# A minibinder on an SGNH/GDSL hydrolase

The starting design is a 76-residue minibinder set against a mostly loop-built surface of an SGNH/GDSL hydrolase family protein from Bacillota. All structures and changes in binding described here come from computation, not experiment.

Target sequence: MDKRIDELTKLVEELKAANVLWGKKWVACGDSFTEGDFRDSPETELTFTEGLYAGKKKVYPFFIGRRNHMEVVNEAKCGSTITDLGTRKDSFSIERYKLIPKDADYITLCFGINDDERHQNSPIGKIEDTDNTTFYGAWNIVLEYLITNYPYAKIGIIVTNGCAFPHTEAMRRVARKWAIPYLDIAGDYQVPMMHRVEEKTEACETVKKLRMQQFVVLPSNPHPSIKAHEYESTFIENWLRSL

Starting binder: SKEEELDALWEKIQDPESPDYRAIQNRMAENGGTEEELKNAYAAARKYMLNNPDISIDEVEFFAVLMSYLGIKIIY

Structure prediction before any mutation:
């Protein structure tokens, strides 16, 4: 009995040591694409029912945290922009970026959809802006603060599916300015969710329609479905491991 | 055809067994919308989507255009 317990204990410690994410603290910042909005979903089980994070929504931070025994803080707030447009008190660049736990090992930033031209249309601004009332300015304030105050945290930007140009390109550019890695879900054809297709052929439009059937909650609520969250979680997890 | 695709999409949201029917009715109720306004929004959305060659005929785009003509914003 005791010898078998010792062997299992050693094996468990070896498995933990082989997983760079095990036990790490991850603060997932964002909007409804991270917090989850399953309004009117036909699914009957929207939360995990047992195990780690039981009672939490089936969204990518908790899929990844469950698989890797991470300490996950889902910081995200539905509807929020990164830019301070004067219309909401919860834009990330107002105060939220300063409230991230100091012991975070990983910080991910998934914004853009609410800022884009099809939604709240945040002014793009200029890459050198220092005021959080433009998209570039908000990103500059946030990234400078996080790099300065969280020097040992692994920081990354998720350019999320559905966010429109030119805000997608602005995020890629500001990530390069600050030497922050980014995961390009919007532009990476190796993550075949609801991609913007280059060709407007009937075949490409058919594939896009079929992917939408799986990867949105409903056509009338086009937030990522549970299947989309689970599907993208493997790509996000691999990317976290590369940070 | 595009006309047939749009007609099928409209029929889908008229089906009480459809989750999309319930979702549309809920958003209408929340915003004080009427069935007449919904029919007018569909007529406008249909005309717009048929006359704009750059717009894909798919369910998500259809609902986005339809909500726009109803004055209902989707917040993410």
């Amino acid at each position: 009995m005791d010898k078998r317990i010792d062997e299992l204990t050693k094996l468990v410690e070896e498995l933990k040591a082989a997983n760079v994410l095990w036990g790490k603290k991850w603060v997932a910042c964002g909007d409804s694409f991270t917090e989850g909005d399953f309004r009117d979903s036909p699914e009957t089980e929207l939360t995990f029912t047992e195990g780690l994070y039981a009672g939490k929504k089936k969204v990518y931070p908790f899929f990844i945290g469950r698989r890797n025994h991470m300490e996950v803080v889902n910081e995200a707030k539905c509807g929020s922009t990164i830019t301070d447009l004067g219309t909401r008190k919860d834009s990330f660049s107002i105060e939220r970026y300063k409230l991230i736990p100091k012991d975070a090992d990983y910080i991910t930033l998934c914004f853009g959809i609410n800022d884009d031209e099809r939604h709240q249309n945040s002014p793009i601004g200029k890459i050198e802006d220092t005021d959080n009332t433009t998209f570039y300015g908000a990103w500059n304030i946030v990234l400078e603060y996080l790099i300065t105050n969280y020097p040992y945290a692994k920081i990354g930007i998720i350019v999320t599916n559905g966010c429109a140009f030119p805000h997608t390109e602005a995020m890629r550019r500001v990530a390069r300015k600050w030497a922050i890695p980014y995961l390009d879900i919007a532009g990476d054809y190796q993550v075949p969710m609801m991609h913007r297709v280059e060709e407007k052929t009937e075949a490409c439009e058919t594939v896009k329609k079929l992917r939408m059937q799986q990867f949105v909650v409903l056509p009338s609520n086009p937030h990522p479905s549970i299947k989309a969250h689970e599907y993208e979680s493997t790509f996000i997890e691999n990317w976290l491991r590369s940070l | 055809s595009k006309e047939e695709e749009l007609d099928a999409l409209w029929e889908k949201i008229q089906d009480p067994e459809s989750p999309d029917y319930r979702a549309i009715q809920n958003r209408m109720a929340e915003n004080g919308g009427t069935e007449e306004e919904l029919k007018n929004a569909y007529a406008a959305a249909r005309k717009y989507m048929l006359n704009n060659p750059d717009i894909s005929i798919d369910e998500v785009e259809f609902f986005a255009v339809l909500m726009s003509y109803l004055g209902i914003k989707i917040i993410y």

The binder's helices 2 and 4 flank the target loop running from L218 to H223, and helix 2 also reaches target D40. Binder E5 and D58 form salt bridges with target K209 and K208. At the binder's C-terminus, Y76 lies among target F33, I113, H119, P222 and H223, while its backbone hydrogen-bonds to target S32, G79 and N114. Each design is compared with the incumbent, the best so far.

## Helix 2 beside target L218

P19→D replaces a proline in the binder's helix 2 that rests against target L218. The design ranks higher and becomes the incumbent. The aspartate only grazes target P42 and L218, but binder V60 now reaches target P219, M67 meets target S220, and the I75 backbone hydrogen-bonds to target H223. Hydrogen bonds to target K200 and E205 are lost. The benefit may come from a small resettling of the binder, since D19's own contacts do not explain it.

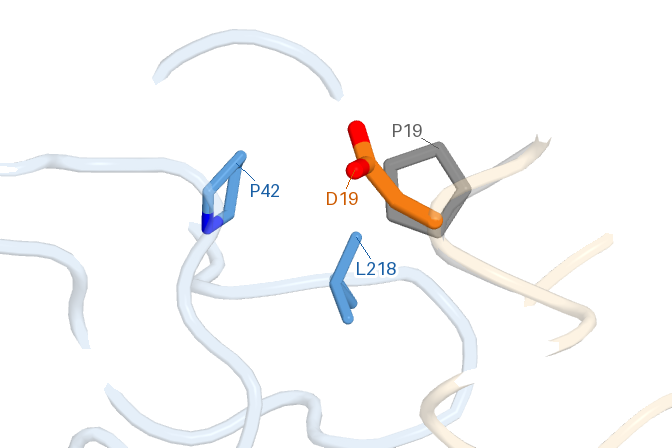
P19→D near target P42 and L218, with the old side chain gray, the new one orange and target residues blue. The close-ups each come from a single predicted structure, whose polar contacts are dashed; some don't hold up in repeat predictions, and the text doesn't count them.

## Helix 4 and the tail

M67→N/Y76→L changes the binder methionine lying against target S220 and the terminal tyrosine held among target F33, I113, H119, P222 and H223. It ranks far lower, and the prediction cannot place the binder with confidence. Both replacements are smaller and might leave gaps, but their effects cannot be separated.

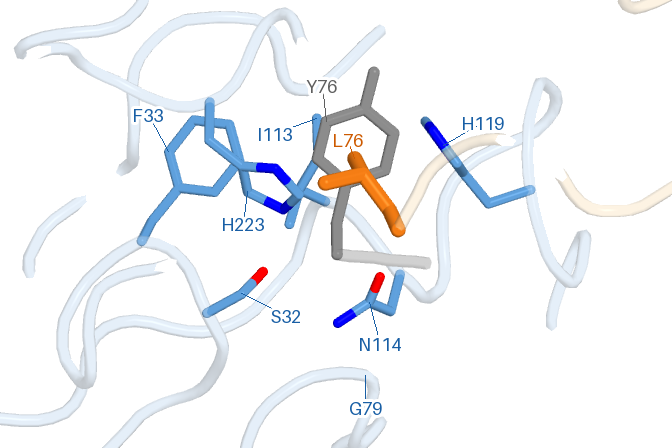
Y76→L with target S32, F33, G79, I113, N114, H119 and H223.

V60→I adds one carbon to a helix 4 residue that nestles against target M212, P219 and P222. The result ranks far below the incumbent, with no dependable binding mode. Isoleucine is hydrophobic and β-branched like valine, so size is the likely problem: this patch seems to have no room to spare.

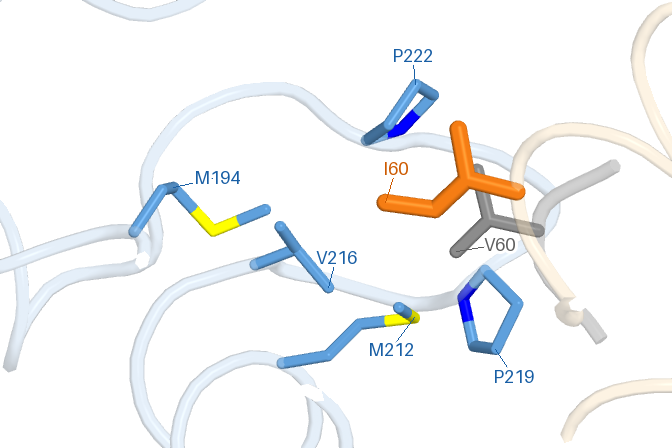
V60→I among target M194, M212, V216, P219 and P222.

V60→I/I75→D combines that mutation with one at binder I75, which touches target G79 and bonds through its backbone to target H223. This design also ranks far lower and has no reliable placement. V60→I does as much alone, so little can be learned about the aspartate.

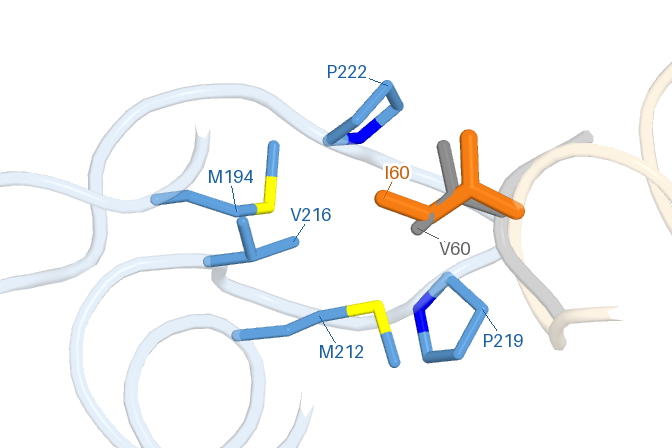
V60→I, from the double mutant, with target M194, M212, V216, P219 and P222.

I75→Q puts a polar amide in place of the same isoleucine beside target G79. It ranks lower. The backbone bond to target H223 survives and binder D19 settles against target P42, but the G79 contact disappears. A branched nonpolar side chain probably covers that spot better than flexible glutamine does.

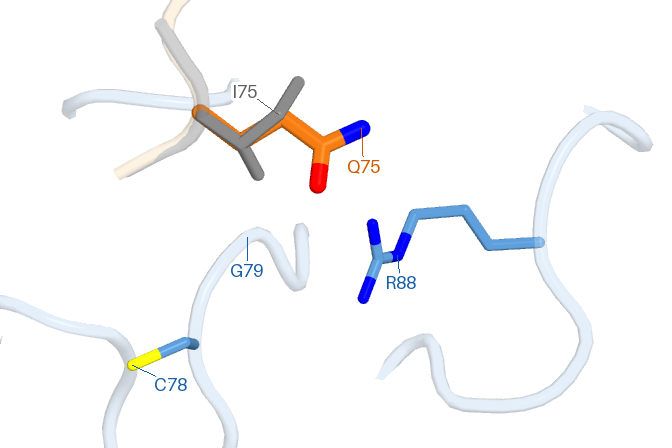
I75→Q near target C78, G79 and R88.

I57→Q/I74→D alters two loop isoleucines of the binder, the first just brushing target K209 and the second leaning on target P222. The pair ranks far lower, and its position on the target is uncertain. A carboxylate is a poor partner for a proline ring, and either isoleucine may support the binder's own fold, so neither mutation can be singled out.

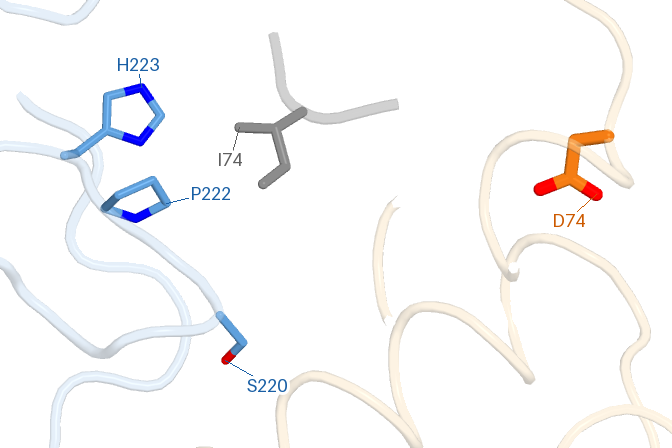
I74→D, overlaid on the incumbent's pose, with target S220, P222 and H223.

## The surface from target D40 to S220

A23→M lengthens a helix 2 side chain whose single methyl group sits against target D40. The design ranks far lower, and no trustworthy complex emerges. The alanine probably marks a close approach between the proteins, where even flexible methionine cannot fit.

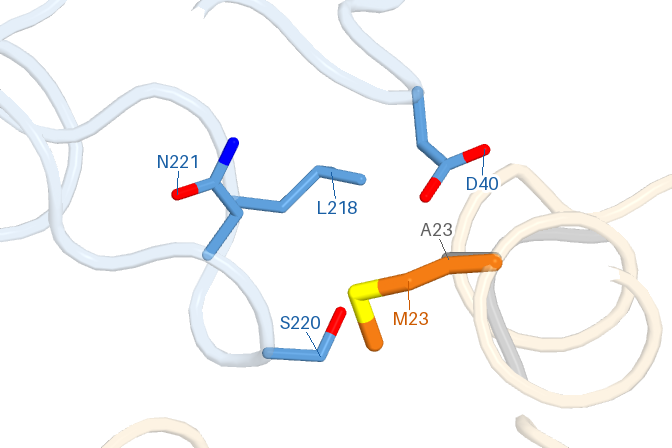
A23→M, overlaid on the incumbent's pose, with target D40, L218, S220 and N221.

A23→K/Y76→E places a positive charge at that contact with target D40 and a negative one at the terminal tyrosine's site by target F33 and H223. It too ranks far lower, with the binder's placement unresolved. Crowding at position 23, loss of the aromatic ring at 76, or both could be responsible.

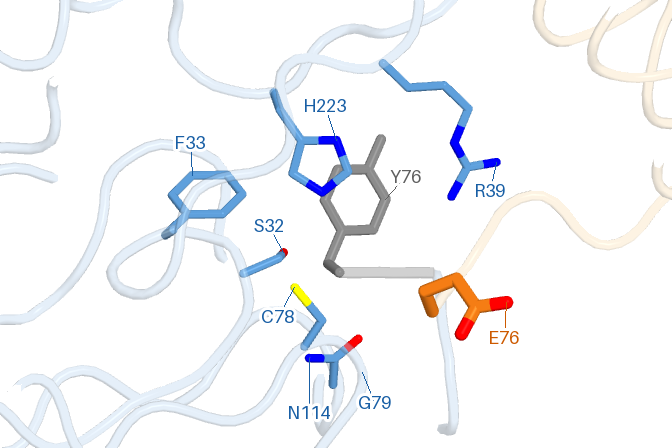
Y76→E, overlaid on the incumbent's pose, with target S32, F33, R39, C78, G79, N114 and H223.

M67→Y exchanges the helix 4 methionine touching target S220 for an aromatic residue. This design ranks far higher and takes over as incumbent. The tyrosine keeps the contact and adds a hydrogen bond to the backbone of target S220. Elsewhere, binder E5 and D54 gain salt bridges with target K209 and K200, while I74 slips off target P222. Tyrosine likely suits this loop because its rigid ring covers the surface while presenting a hydroxyl to the main chain.

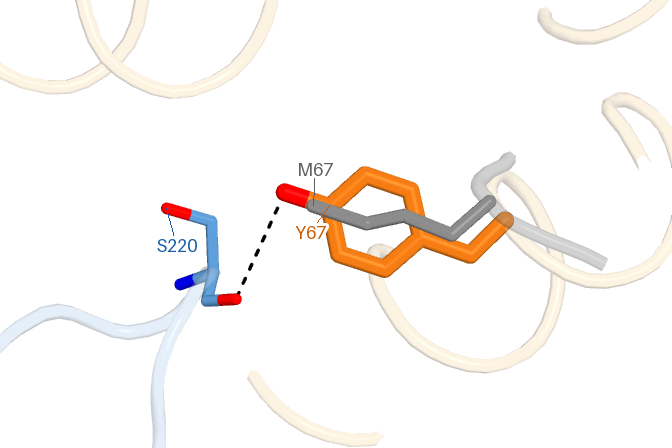
M67→Y beside target S220.

A23→K now appears alone, replacing the binder methyl group next to target D40. Against the new incumbent it ranks far lower, and the model finds no convincing arrangement. Lysine could in principle pair with the aspartate, but opposite charge apparently cannot make up for a lack of space.

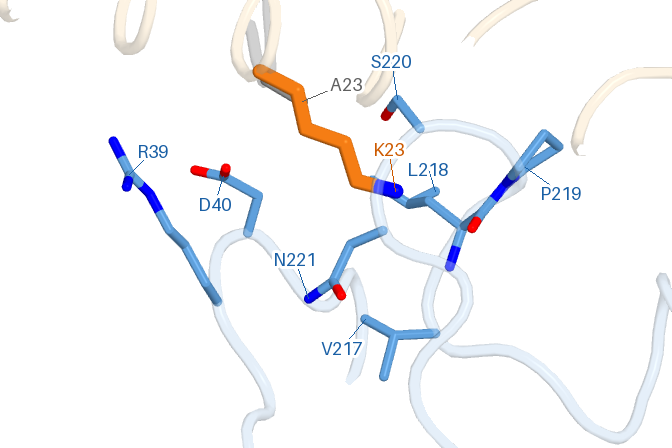
A23→K, overlaid on the incumbent's pose, with target R39, D40, V217, L218, P219, S220 and N221.

D20→Y/I74→L changes two binder residues that now make only glancing contact, D20 with target L218, P219 and S220, and I74 with target S220, P222 and H223. The combination ranks higher and is carried forward. Y20 lies against target L218 and P219, and L74 restores the contact with target P222, although binder D54 sits less snugly on target K200. Better coverage of nonpolar side chains plausibly explains the gain, but the credit cannot be divided between the mutations.

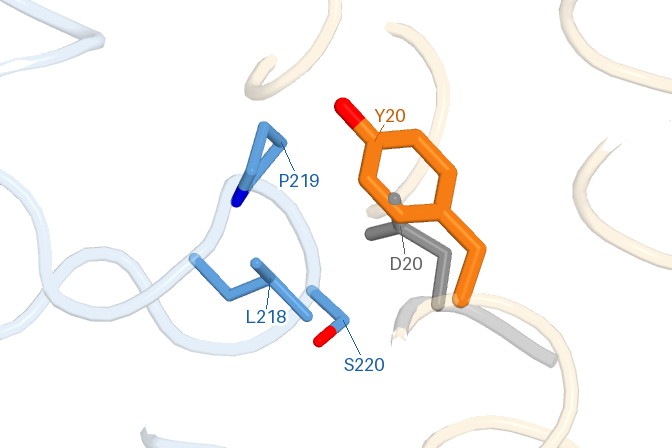
D20→Y with target L218, P219 and S220.

A23→Q brings a neutral, polar side chain to the alanine's place against target D40. It ranks far lower, again without a credible docked structure. Nonpolar, charged and polar replacements have now fared alike, which points to their shared bulk.

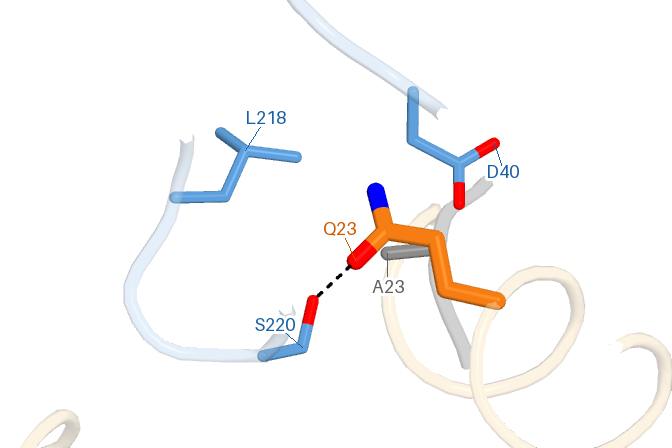
A23→Q, overlaid on the incumbent's pose, with target D40, L218 and S220.

## Around target F33, R39 and D40

Y76→W enlarges the binder's terminal ring, which touches target F33, I113, H119, P222 and H223. The design ranks lower. Tryptophan keeps all these contacts and the backbone hydrogen bonds, and even adds a bond to target H119, but binder L74 loses its hold on target P222. The larger ring may nudge the tail out of position, so an extra hydrogen bond need not improve predicted binding.

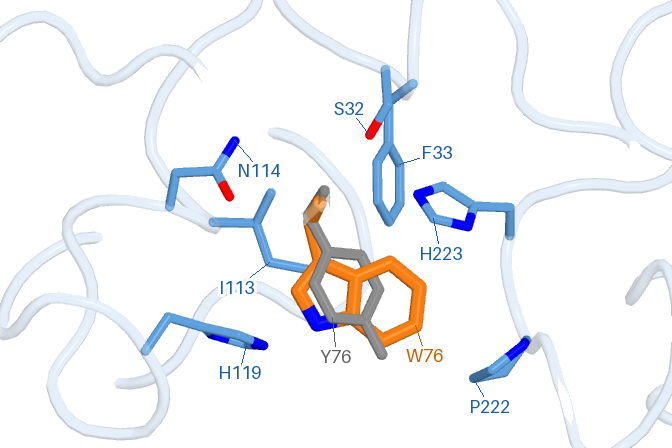
Y76→W among target S32, F33, I113, N114, H119, P222 and H223.

D58→E/Y76→R lengthens the binder aspartate paired with target K208 and replaces the same terminal tyrosine. It ranks far lower, and the binder shifts on the target. E58 keeps the salt bridge but comes close to the like charge of target E205. R76 leaves the tyrosine's pocket and pairs with target D37, beside the positive target R39. The backbone bond to target N114 is lost, as are the salt bridges to target K209 and K200. The empty pocket and the repulsions are both plausible costs, though neither mutation is tested alone.

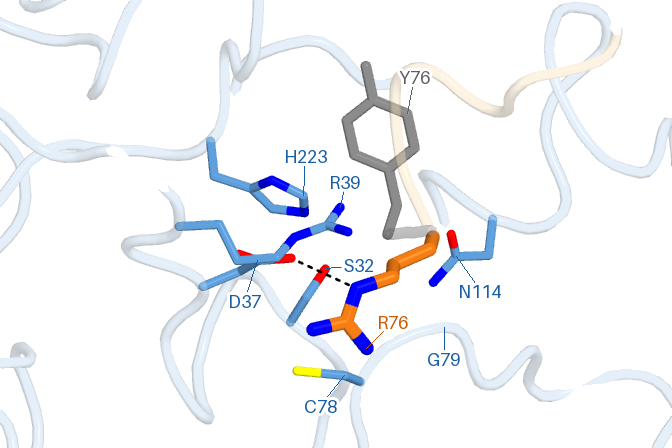
Y76→R with target S32, D37, R39, C78, G79, N114 and H223.

A23→Y sets an aromatic ring where the binder's alanine meets target D40. This design ranks far lower, and its binding mode is left undetermined. Tyrosine is accepted at positions 20 and 67, but here it presumably meets the same shortage of room as the other large side chains.

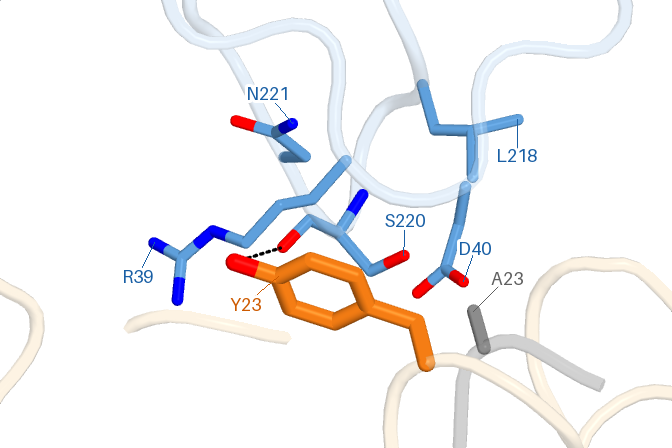
A23→Y, overlaid on the incumbent's pose, with target R39, D40, L218, S220 and N221.

## What the target asks of a binder

The best design carries P19→D/D20→Y/M67→Y/I74→L. It ranks far higher than the starting design, and its interface is predicted with confidence.

Final binder: SKEEELDALWEKIQDPESDYYRAIQNRMAENGGTEEELKNAYAAARKYMLNNPDISIDEVEFFAVLYSYLGIKLIY

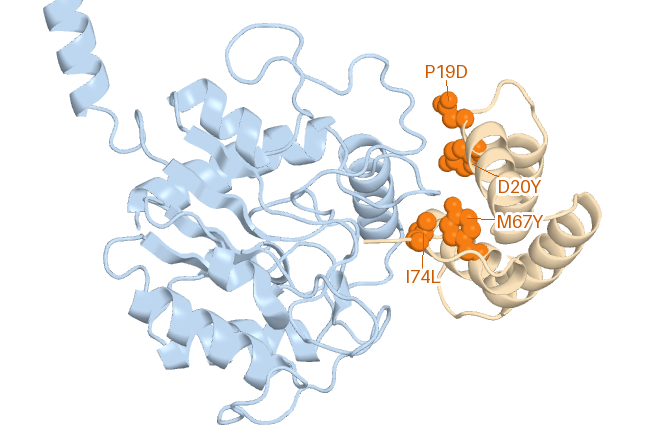
The whole final complex, with the target pale blue, the binder pale orange and the side chains that differ from the start as orange spheres.

The predictions favor a binder that closely covers the target loop from L218 to H223. Tyrosine at binder position 67, bonded to the backbone of target S220, gives the largest gain. Y20 and L74, favored as a pair, join F63 in covering the loop's nonpolar surface, and aspartate is preferred to proline at 19. In the tail, isoleucine does better than glutamine at 75, and no replacement tried at 76 improves on tyrosine. Around this core, binder E5, E30, D54 and D58 pair with target K209, R39, K200 and K208, although their individual contributions are untested.

The predictions chiefly disfavor extra bulk where the fit appears tight: binder position 23 does best as alanine against target D40, and position 60 as valine against target M212, P219 and P222. Charged residues at 74, 75 or 76 also call for caution, though they appear only in double mutants.